The surface covered by this nanobody is mostly loop, with an exposed patch of leucine, phenylalanine and isoleucine where a helix ends and charged residues nearby. It belongs to a type II toxin-antitoxin system RelE/ParE family toxin from Thomasclavelia ramosa. All structures and effects here come from a structure prediction model, not from measurement, and real binding may differ.

The target sequence: MYMEESKYKVVITDQANEDIENILDYIDRNFYNPDINEKLVSMLETQVKTLSLFPEINRVRLVRKERDIRVAMLMNYLICYYIDYEKNTVNIIRVFHELEDYEYKLVVH

The starting binder: EVQLQASGGGFVQPGGSLRLSCAASGSTKGIYRIGWFRQAPGKEREFVSAIELGGSGTSYYADSVKGRFTISRDNSKNTVYLQMNSLRAEDTATYYCAPAMSDSSYDGGVYWGQGTQVTVSS

The predicted pose of the binder on its target:
Amino acid sequence: MYMEESKYKVVITDQANEDIENILDYIDRNFYNPDINEKLVSMLETQVKTLSLFPEINRVRLVRKERDIRVAMLMNYLICYYIDYEKNTVNIIRVFHELEDYEYKLVVH
Amino acid sequence: EVQLQASGGGFVQPGGSLRLSCAASGSTKGIYRIGWFRQAPGKEREFVSAIELGGSGTSYYADSVKGRFTISRDNSKNTVYLQMNSLRAEDTATYYCAPAMSDSSYDGGVYWGQGTQVTVSS
């Protein structure tokens, strides 16, 4: 007997939304090419679809408060997320520039 | 631990066809979806297609391949296929297959292996 298919709901936290908005605002202010923002949004939508189907595609990079934090690459940005197996959700908690020290920033006590 | 191995790549002219195979080695327990991904040199790995292994076998496709590629499964052989028709130069890439797992301390991410090369050139 096959189980019904499950698909993870992708939840973007308020902080992650703020991270994304700040990135888009920075690009708008510093470049005269709206295609860059459109490309970034399109690639983010593709990543969201991929994570909803394959949440374990990226390895665990670190553990915080009993959560296994995984990182997806998107252009020069890092999407930090964890999987909630009880709720069947993928929780995107932060988006950093690749040059930021995300391990330091996620270790805040 | 499960590993999926992609095979069936090759060299074809534009407009040609290839069929890729994704076969499991090791235990397939807990795998409920198999997907195809591809990566061209200098580009990020991208989603191509996926199929549910249970139920009616719902299939998913990236917009760039919809209508040209067909994913299918043969559960008796633990194998998933990607039929690629009307191939274009932009389909040139290394193709990989990957599992979605239902009950796993699968914390190492996908083992992508070597994949299988598809080259479309006139």

Numbering runs sequentially along each chain, without an antibody scheme. The starting binder is the first baseline, and a mutant's swaps are carried forward only if it outranks the baseline. Every swap is in the binder.

Is binding preserved with arginine 33 to phenylalanine, alanine 100 to isoleucine and aspartate 107 to tyrosine? Arg33 hydrogen-bonds to the backbone of target Ser6 and Leu53 and rests on Leu53 and Phe54. Ala100 also meets target Phe54, while Asp107 lies against target Val60, backbone bonded to backbone.

No, predicted binding is greatly reduced, and the mutant cannot be placed reliably. Losing the arginine's hydrogen bonds or crowding the patch could be responsible.

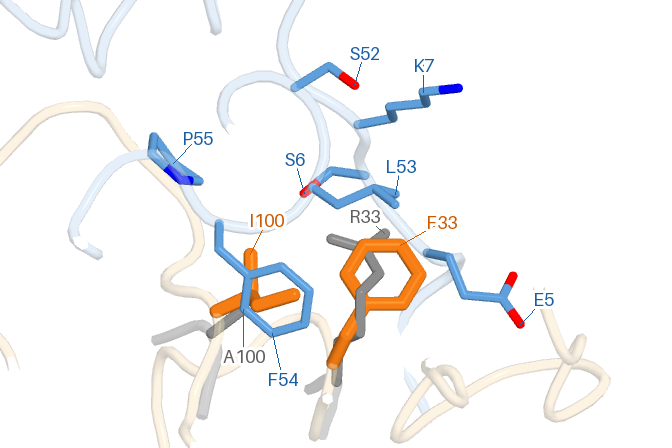
Arginine 33 to phenylalanine and alanine 100 to isoleucine on the baseline pose near target Leu53 and Phe54, with old side chains gray, new ones orange and target residues blue. These views use one predicted model apiece and draw its polar contacts as dashes; a bond that most other predictions lack is treated as absent in the text.

Does binding get worse or better with serine 104 to glutamate and glycine 109 to asparagine? Both sit in CDR3, the third binding loop, where Ser104 grazes target Glu56 and Tyr85, and Gly109 skims target residues 56 to 59 and Arg70.

Worse, the model predicts. Neither new residue holds a contact, and binder Asp107 stops packing against target Val60. The loop may need glycine's flexibility, or target Glu56 may repel the glutamate.

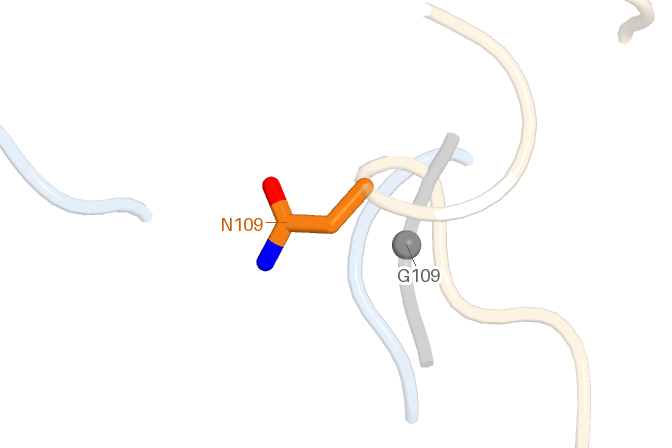
Glycine 109 to asparagine, with the baseline overlaid on the mutant's pose.

Do alanine 100 to leucine and methionine 101 to glycine disrupt association? These CDR3 residues respectively rest on target Phe54 and brush target Glu56.

Yes, modelled association is severely disrupted, with no dependable pose. Leucine may overfill the alanine's space, and glycine may loosen the loop.

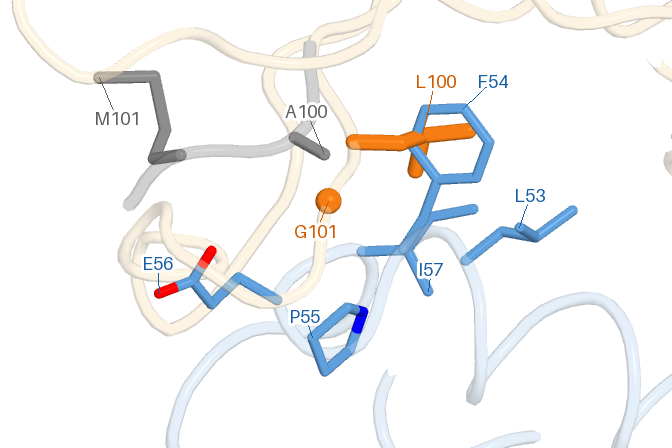
Alanine 100 to leucine and methionine 101 to glycine on the baseline pose, near target Phe54 and Glu56.

Do tyrosine 106 to phenylalanine and glycine 108 to threonine sacrifice binding strength? In CDR3, Tyr106 leans on target Glu56 and bonds through its backbone to target Arg70, while Gly108 just reaches target Arg59.

Yes, much of the predicted strength goes, and no clear placement remains. Phenylalanine removes only a hydroxyl, so a branched residue replacing glycine is a plausible, though unisolated, cause.

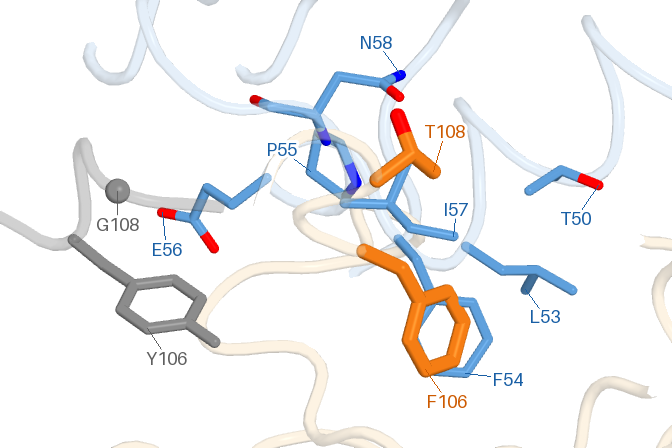
Tyrosine 106 to phenylalanine and glycine 108 to threonine on the baseline pose, near target Glu56 and Ile57.

Is pairing glycine 35 to tryptophan with aspartate 107 to leucine beneficial, detrimental or neutral? Gly35, in CDR1, lightly touches target Phe54, and Asp107 holds target Val60.

Strongly detrimental in the prediction, which finds no trustworthy complex. There may be no room for tryptophan beside target Phe54.

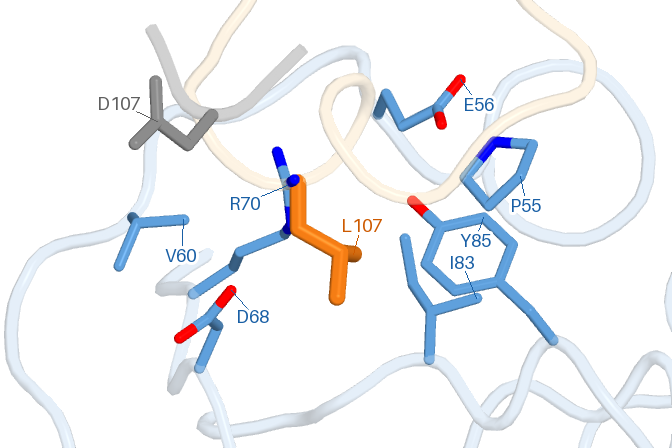
Aspartate 107 to leucine on the baseline pose, near target Val60 and Arg70.

Do tyrosine 32 to tryptophan, leucine 53 to asparagine and threonine 58 to isoleucine make a stronger binder? Tyr32 in CDR1 skims target Ser6, Tyr8 and Pro55. In CDR2, binder Leu53 has no lasting contact and Thr58 grazes target Glu5.

No, it is predicted to be far weaker, and its position is uncertain. Such faint original contacts do not explain the loss.

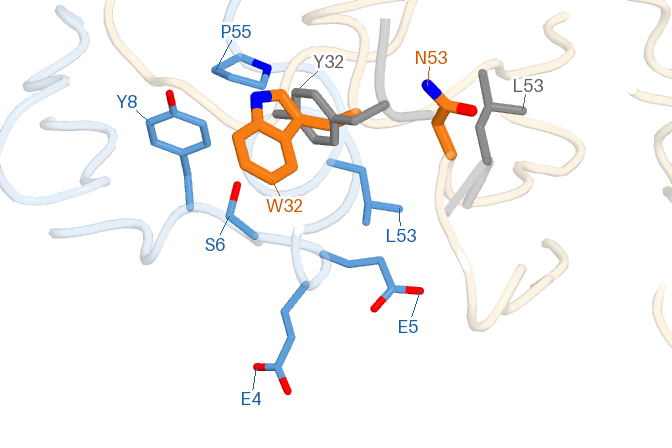
Tyrosine 32 to tryptophan and leucine 53 to asparagine on the baseline pose, near target Glu5, Ser6 and Tyr8.

Does binding survive isoleucine 31 to valine, glutamate 52 to aspartate and methionine 101 to proline? Ile31 in CDR1 has no regular partner, Glu52 in CDR2 brushes target Glu5, and Met101 brushes target Glu56.

No, computed binding falls steeply, leaving no reliable contacts to read. Two swaps are conservative, so suspicion falls on proline, which restricts the backbone and could misdirect CDR3.

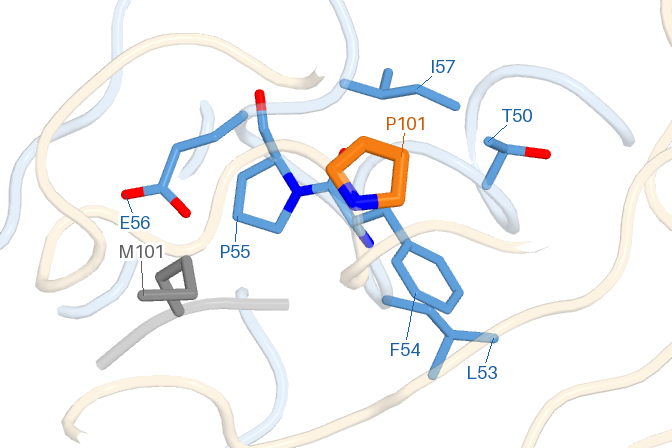
Methionine 101 to proline on the baseline pose, near target Phe54 and Glu56.

Is binding worse or better after tyrosine 32 to leucine, glycine 35 to arginine and aspartate 107 to valine? Tyr32 grazes target Ser6, Tyr8 and Pro55, Gly35 grazes target Phe54, and Asp107 bonds to target Val60.

Far worse, by prediction, with no settled pose. Arginine may force bulk and charge against the hydrophobic patch, and branched valine may hinder backbone pairing.

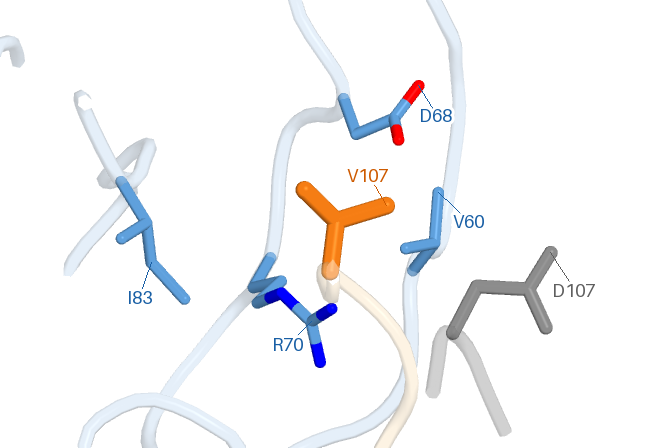
Aspartate 107 to valine on the baseline pose, near target Val60 and Arg70.

Is association disrupted by glutamate 52 to histidine, serine 56 to lysine and serine 104 to isoleucine? Glu52 is marginally in touch with target Glu5, as Ser104 is with target Glu56 and Tyr85. Ser56 in CDR2 holds no contact.

Yes, predicted association suffers badly, and the binder is not convincingly docked. The contacts offer no explanation, since removing an acid near target Glu5 looks harmless.

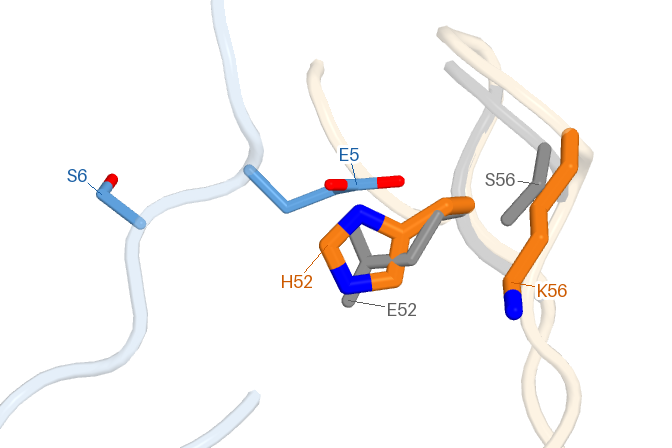
Glutamate 52 to histidine and serine 56 to lysine on the baseline pose, near target Glu5 and Ser6.

Is strength sacrificed by alanine 50 to phenylalanine, tyrosine 106 to tryptophan and aspartate 107 to lysine? Ala50 in CDR2 sits against target Phe54, Tyr106 engages target Glu56 and Arg70, and Asp107 pairs with target Val60.

Yes, a large loss is expected, and no credible pose emerges. All three side chains grow, suggesting crowding, and target Arg70 might repel the lysine.

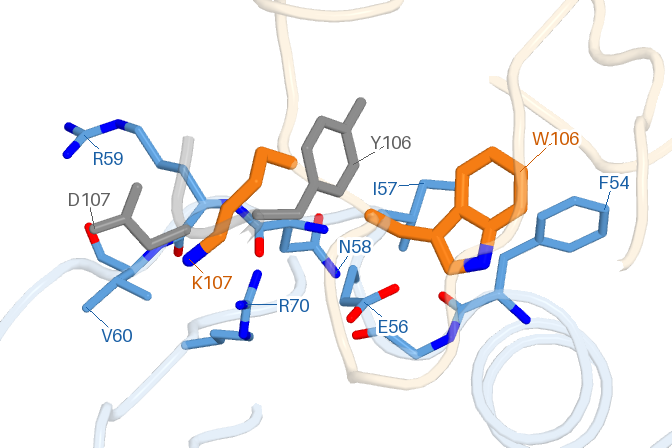
Tyrosine 106 to tryptophan and aspartate 107 to lysine on the baseline pose, near target Glu56, Val60 and Arg70.

Which word fits arginine 33 to alanine with alanine 100 to valine: beneficial, detrimental or neutral? Both old residues touch target Phe54, and Arg33 also bonds to the target backbone at Ser6 and Leu53.

Detrimental, and heavily so in the model, which cannot place the mutant with confidence. Alanine cannot replace those bonds, but both mutants lacking Arg33 also enlarge Ala100, so the causes stay entangled.

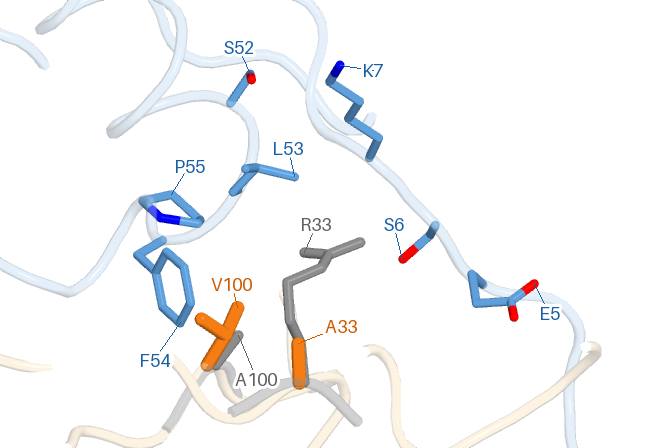
Arginine 33 to alanine and alanine 100 to valine on the baseline pose, near target Ser6, Leu53 and Phe54.

Is the binder stronger with serine 56 to leucine, glycine 108 to leucine and glycine 109 to asparagine? Ser56 lacks a stable contact, and both glycines skim the target around Arg59.

No, it is modelled as weaker. It adopts a different pose, with Leu108 against target Phe54 and neither Leu56 nor Asn109 engaged. The new hydrophobic contact apparently fails to repay the rearrangement.

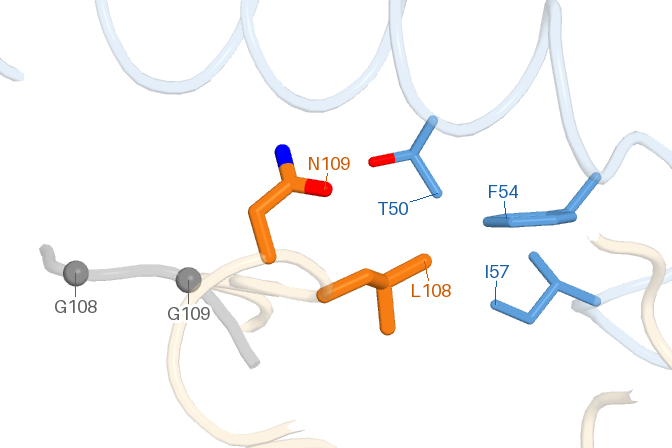
Glycine 108 to leucine and glycine 109 to asparagine near target Phe54 and Ile57, with the baseline overlaid on the mutant's pose.

Is binding maintained with glycine 35 to valine, leucine 53 to asparagine and glycine 109 to tyrosine? Gly35 grazes target Phe54, binder Leu53 has no firm contact, and Gly109 skims target residues 56 to 59 and Arg70.

No, predicted binding drops sharply and the pose is unresolved. A glycine that hardly touches the target may still occupy a spot too tight for a side chain.

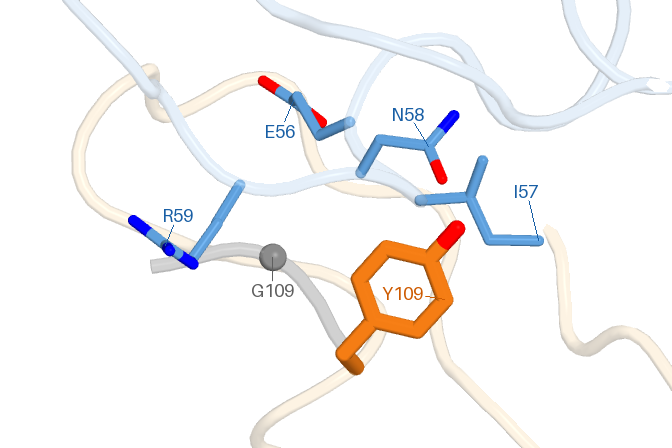
Glycine 109 to tyrosine on the baseline pose, near target Glu56 through Arg59.

Do serine 56 to glycine and glycine 109 to leucine make binding worse or better? Ser56 has no steady partner, and Gly109 lies lightly along that same target loop.

Much worse, the prediction says. Neither replacement engages the target, and binder Asp107 loses its backbone bond to target Val60. A side chain at 109 probably disturbs the neighboring backbone.

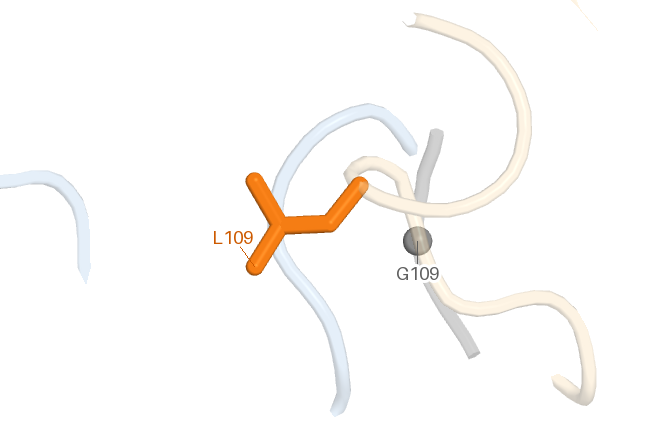
Glycine 109 to leucine, with the baseline overlaid on the mutant's pose.

Do tyrosine 106 to arginine and aspartate 107 to glycine disrupt association? Tyr106 rests on target Glu56 and bonds to target Arg70, while Asp107 both packs against and bonds to target Val60.

No, predicted association is promoted, and both swaps enter the baseline. Arg106 only grazes target Arg70, and Gly107 keeps the backbone bond to target Val60 without the packing. Position 107 seems to need only its backbone, which glycine may let settle more easily, though the arginine could share the credit.

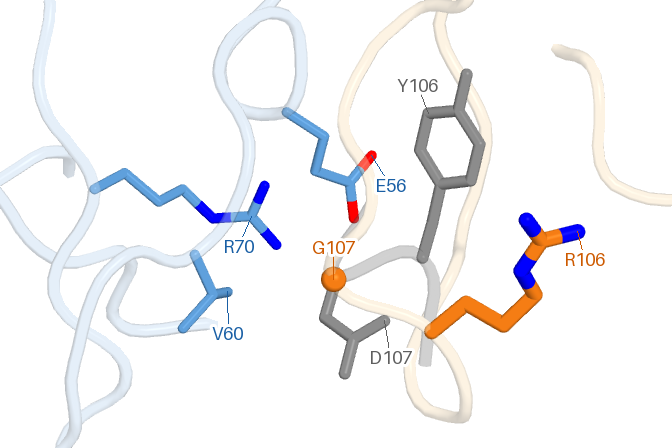
Tyrosine 106 to arginine and aspartate 107 to glycine, with target Glu56, Val60 and Arg70.

Do glutamate 52 to aspartate, glycine 55 to serine and aspartate 103 to threonine cost binding strength? Glu52 brushes target Glu5, while Gly55 in CDR2 and Asp103 in CDR3 hold no contacts.

No, computed strength improves, and this mutant becomes the baseline. Ser55 hydrogen-bonds to target Glu4, and the unchanged Ser56 now bonds to target Glu5. Asp52 packs against that glutamate despite their like charges, and Thr103 stays unengaged. Hydroxyls are good donors to carboxylates, and the new bonds plausibly outweigh the repulsion.

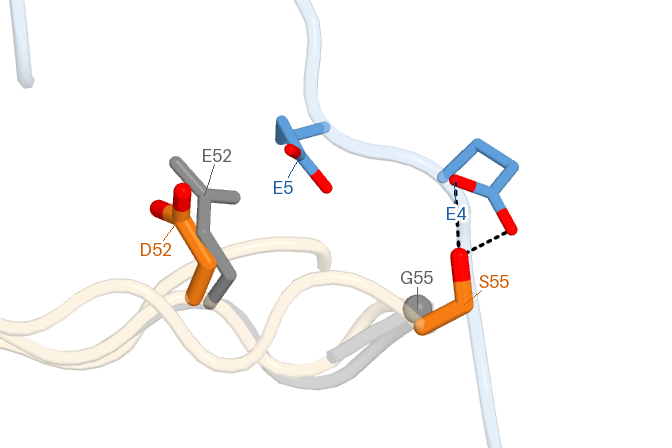
Glutamate 52 to aspartate and glycine 55 to serine, with target Glu4 and Glu5.

Are serine 55 to proline and glycine 109 to serine together beneficial, detrimental or neutral? Ser55 bonds to target Glu4, and Gly109 skims target residues 56 to 59 and Arg70.

Detrimental, as modelled. Pro55 loses the bond, and Ser109 merely brushes target Arg59. Binder Gly107 and Val110 lose their backbone bonds to target Val60 and Ile57, and binder Asn75 leaves target Tyr2. Proline has no donor to offer, and even a small side chain at 109 seems to upset the pairing.

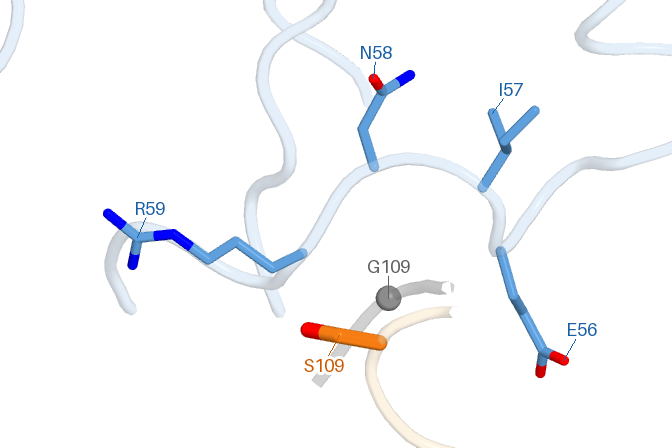
Glycine 109 to serine, with target Glu56 through Arg59.

Does a stronger binder result from glycine 54 to lysine, serine 55 to aspartate and valine 110 to asparagine? Gly54 in CDR2 grazes target Met3, Glu4 and Glu5, and Ser55 bonds to target Glu4. Val110 in CDR3 packs against target Ile57 and pairs with its backbone.

No, a weaker one is predicted. Lys54 and Asn110 hold no contacts, and Asp55 scarcely reaches target Glu4. The pose shifts, giving binder residues 105 and 106 new backbone bonds but pulling binder Tyr32 off target Met3 and Ser6. An acid facing an acid and a polar residue facing isoleucine are both likely mismatches.

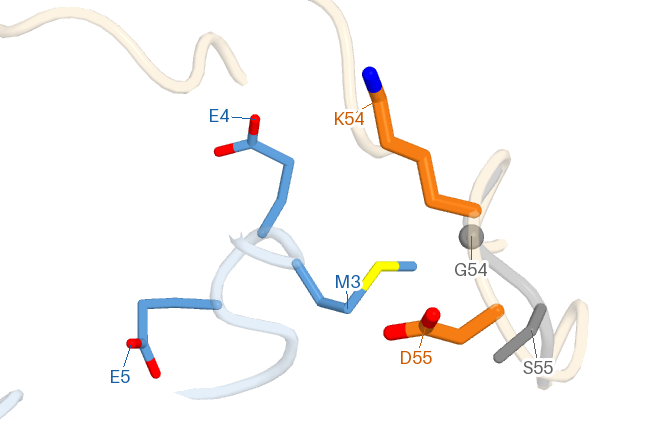
Glycine 54 to lysine and serine 55 to aspartate, with target Met3, Glu4 and Glu5.

Is binding preserved with lysine 29 to serine, methionine 101 to tyrosine and serine 105 to glycine? Lys29 in CDR1 grazes target Met1, Met101 grazes target Glu56, and Ser105 in CDR3 has no lasting contact.

Preserved and improved, by prediction, so all three join the baseline. Ser29 brushes target Met1 and Met3, and Tyr101 brushes target Glu56. The Gly105 backbone bonds to target Tyr85, and the Arg106 backbone gains bonds to target Glu56 and Arg70. Added flexibility may help CDR3 fit, although no swap is tested alone.

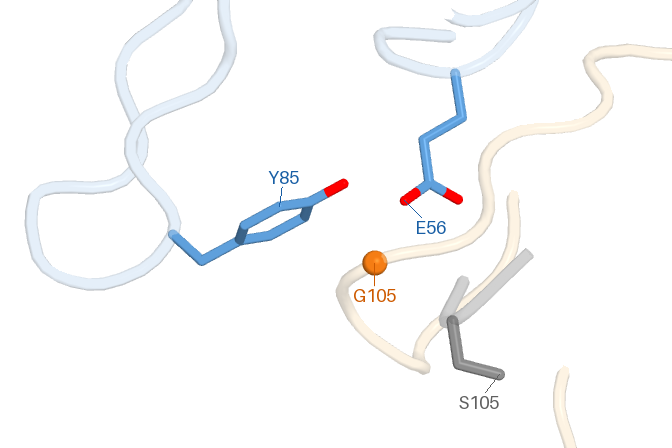
Serine 105 to glycine, with target Glu56 and Tyr85.

This baseline is the best design overall, predicted to be far better than the start. It carries Ser29, Asp52, Ser55, Tyr101, Thr103, Gly105, Arg106 and Gly107.

Its sequence: EVQLQASGGGFVQPGGSLRLSCAASGSTSGIYRIGWFRQAPGKEREFVSAIDLGSSGTSYYADSVKGRFTISRDNSKNTVYLQMNSLRAEDTATYYCAPAYSTSGRGGGVYWGQGTQVTVSS

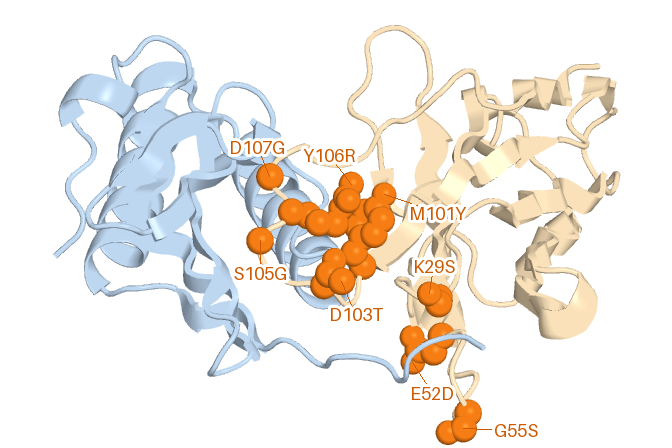
The final complex, with the target pale blue, the binder pale orange and side chains that differ from the start as orange spheres.

The predictions favor a binder that covers target Leu53, Phe54 and Ile57 with the framework aromatics Phe37, Phe47, Tyr60 and Trp112, hydrophobic Val110 and hydrogen-bonding Arg33. Beside target Phe54 they favor small residues, namely binder Gly35, Ala50 and Ala100.

In CDR3 they favor backbone bonding, with glycines at 105, 107, 108 and 109. Binder residues 107 and 110 pair with target Val60 and Ile57, while 105 and 106 reach target Tyr85, Glu56 and Arg70. At the target's N-terminus, Glu4 and Glu5 suit small donors such as binder Ser55 and Ser56, and target Tyr2 and Met3 gather binder residues including Ile31, Tyr32 and Leu53.

Because the swaps come in groups, each warning is an inference. The predictions argue against bulk at binder positions 35, 50, 100 and 107, side chains at 108 or 109, proline at 101, and giving up Arg33, the hydroxyl at 55 or the hydrophobic side chain at 110.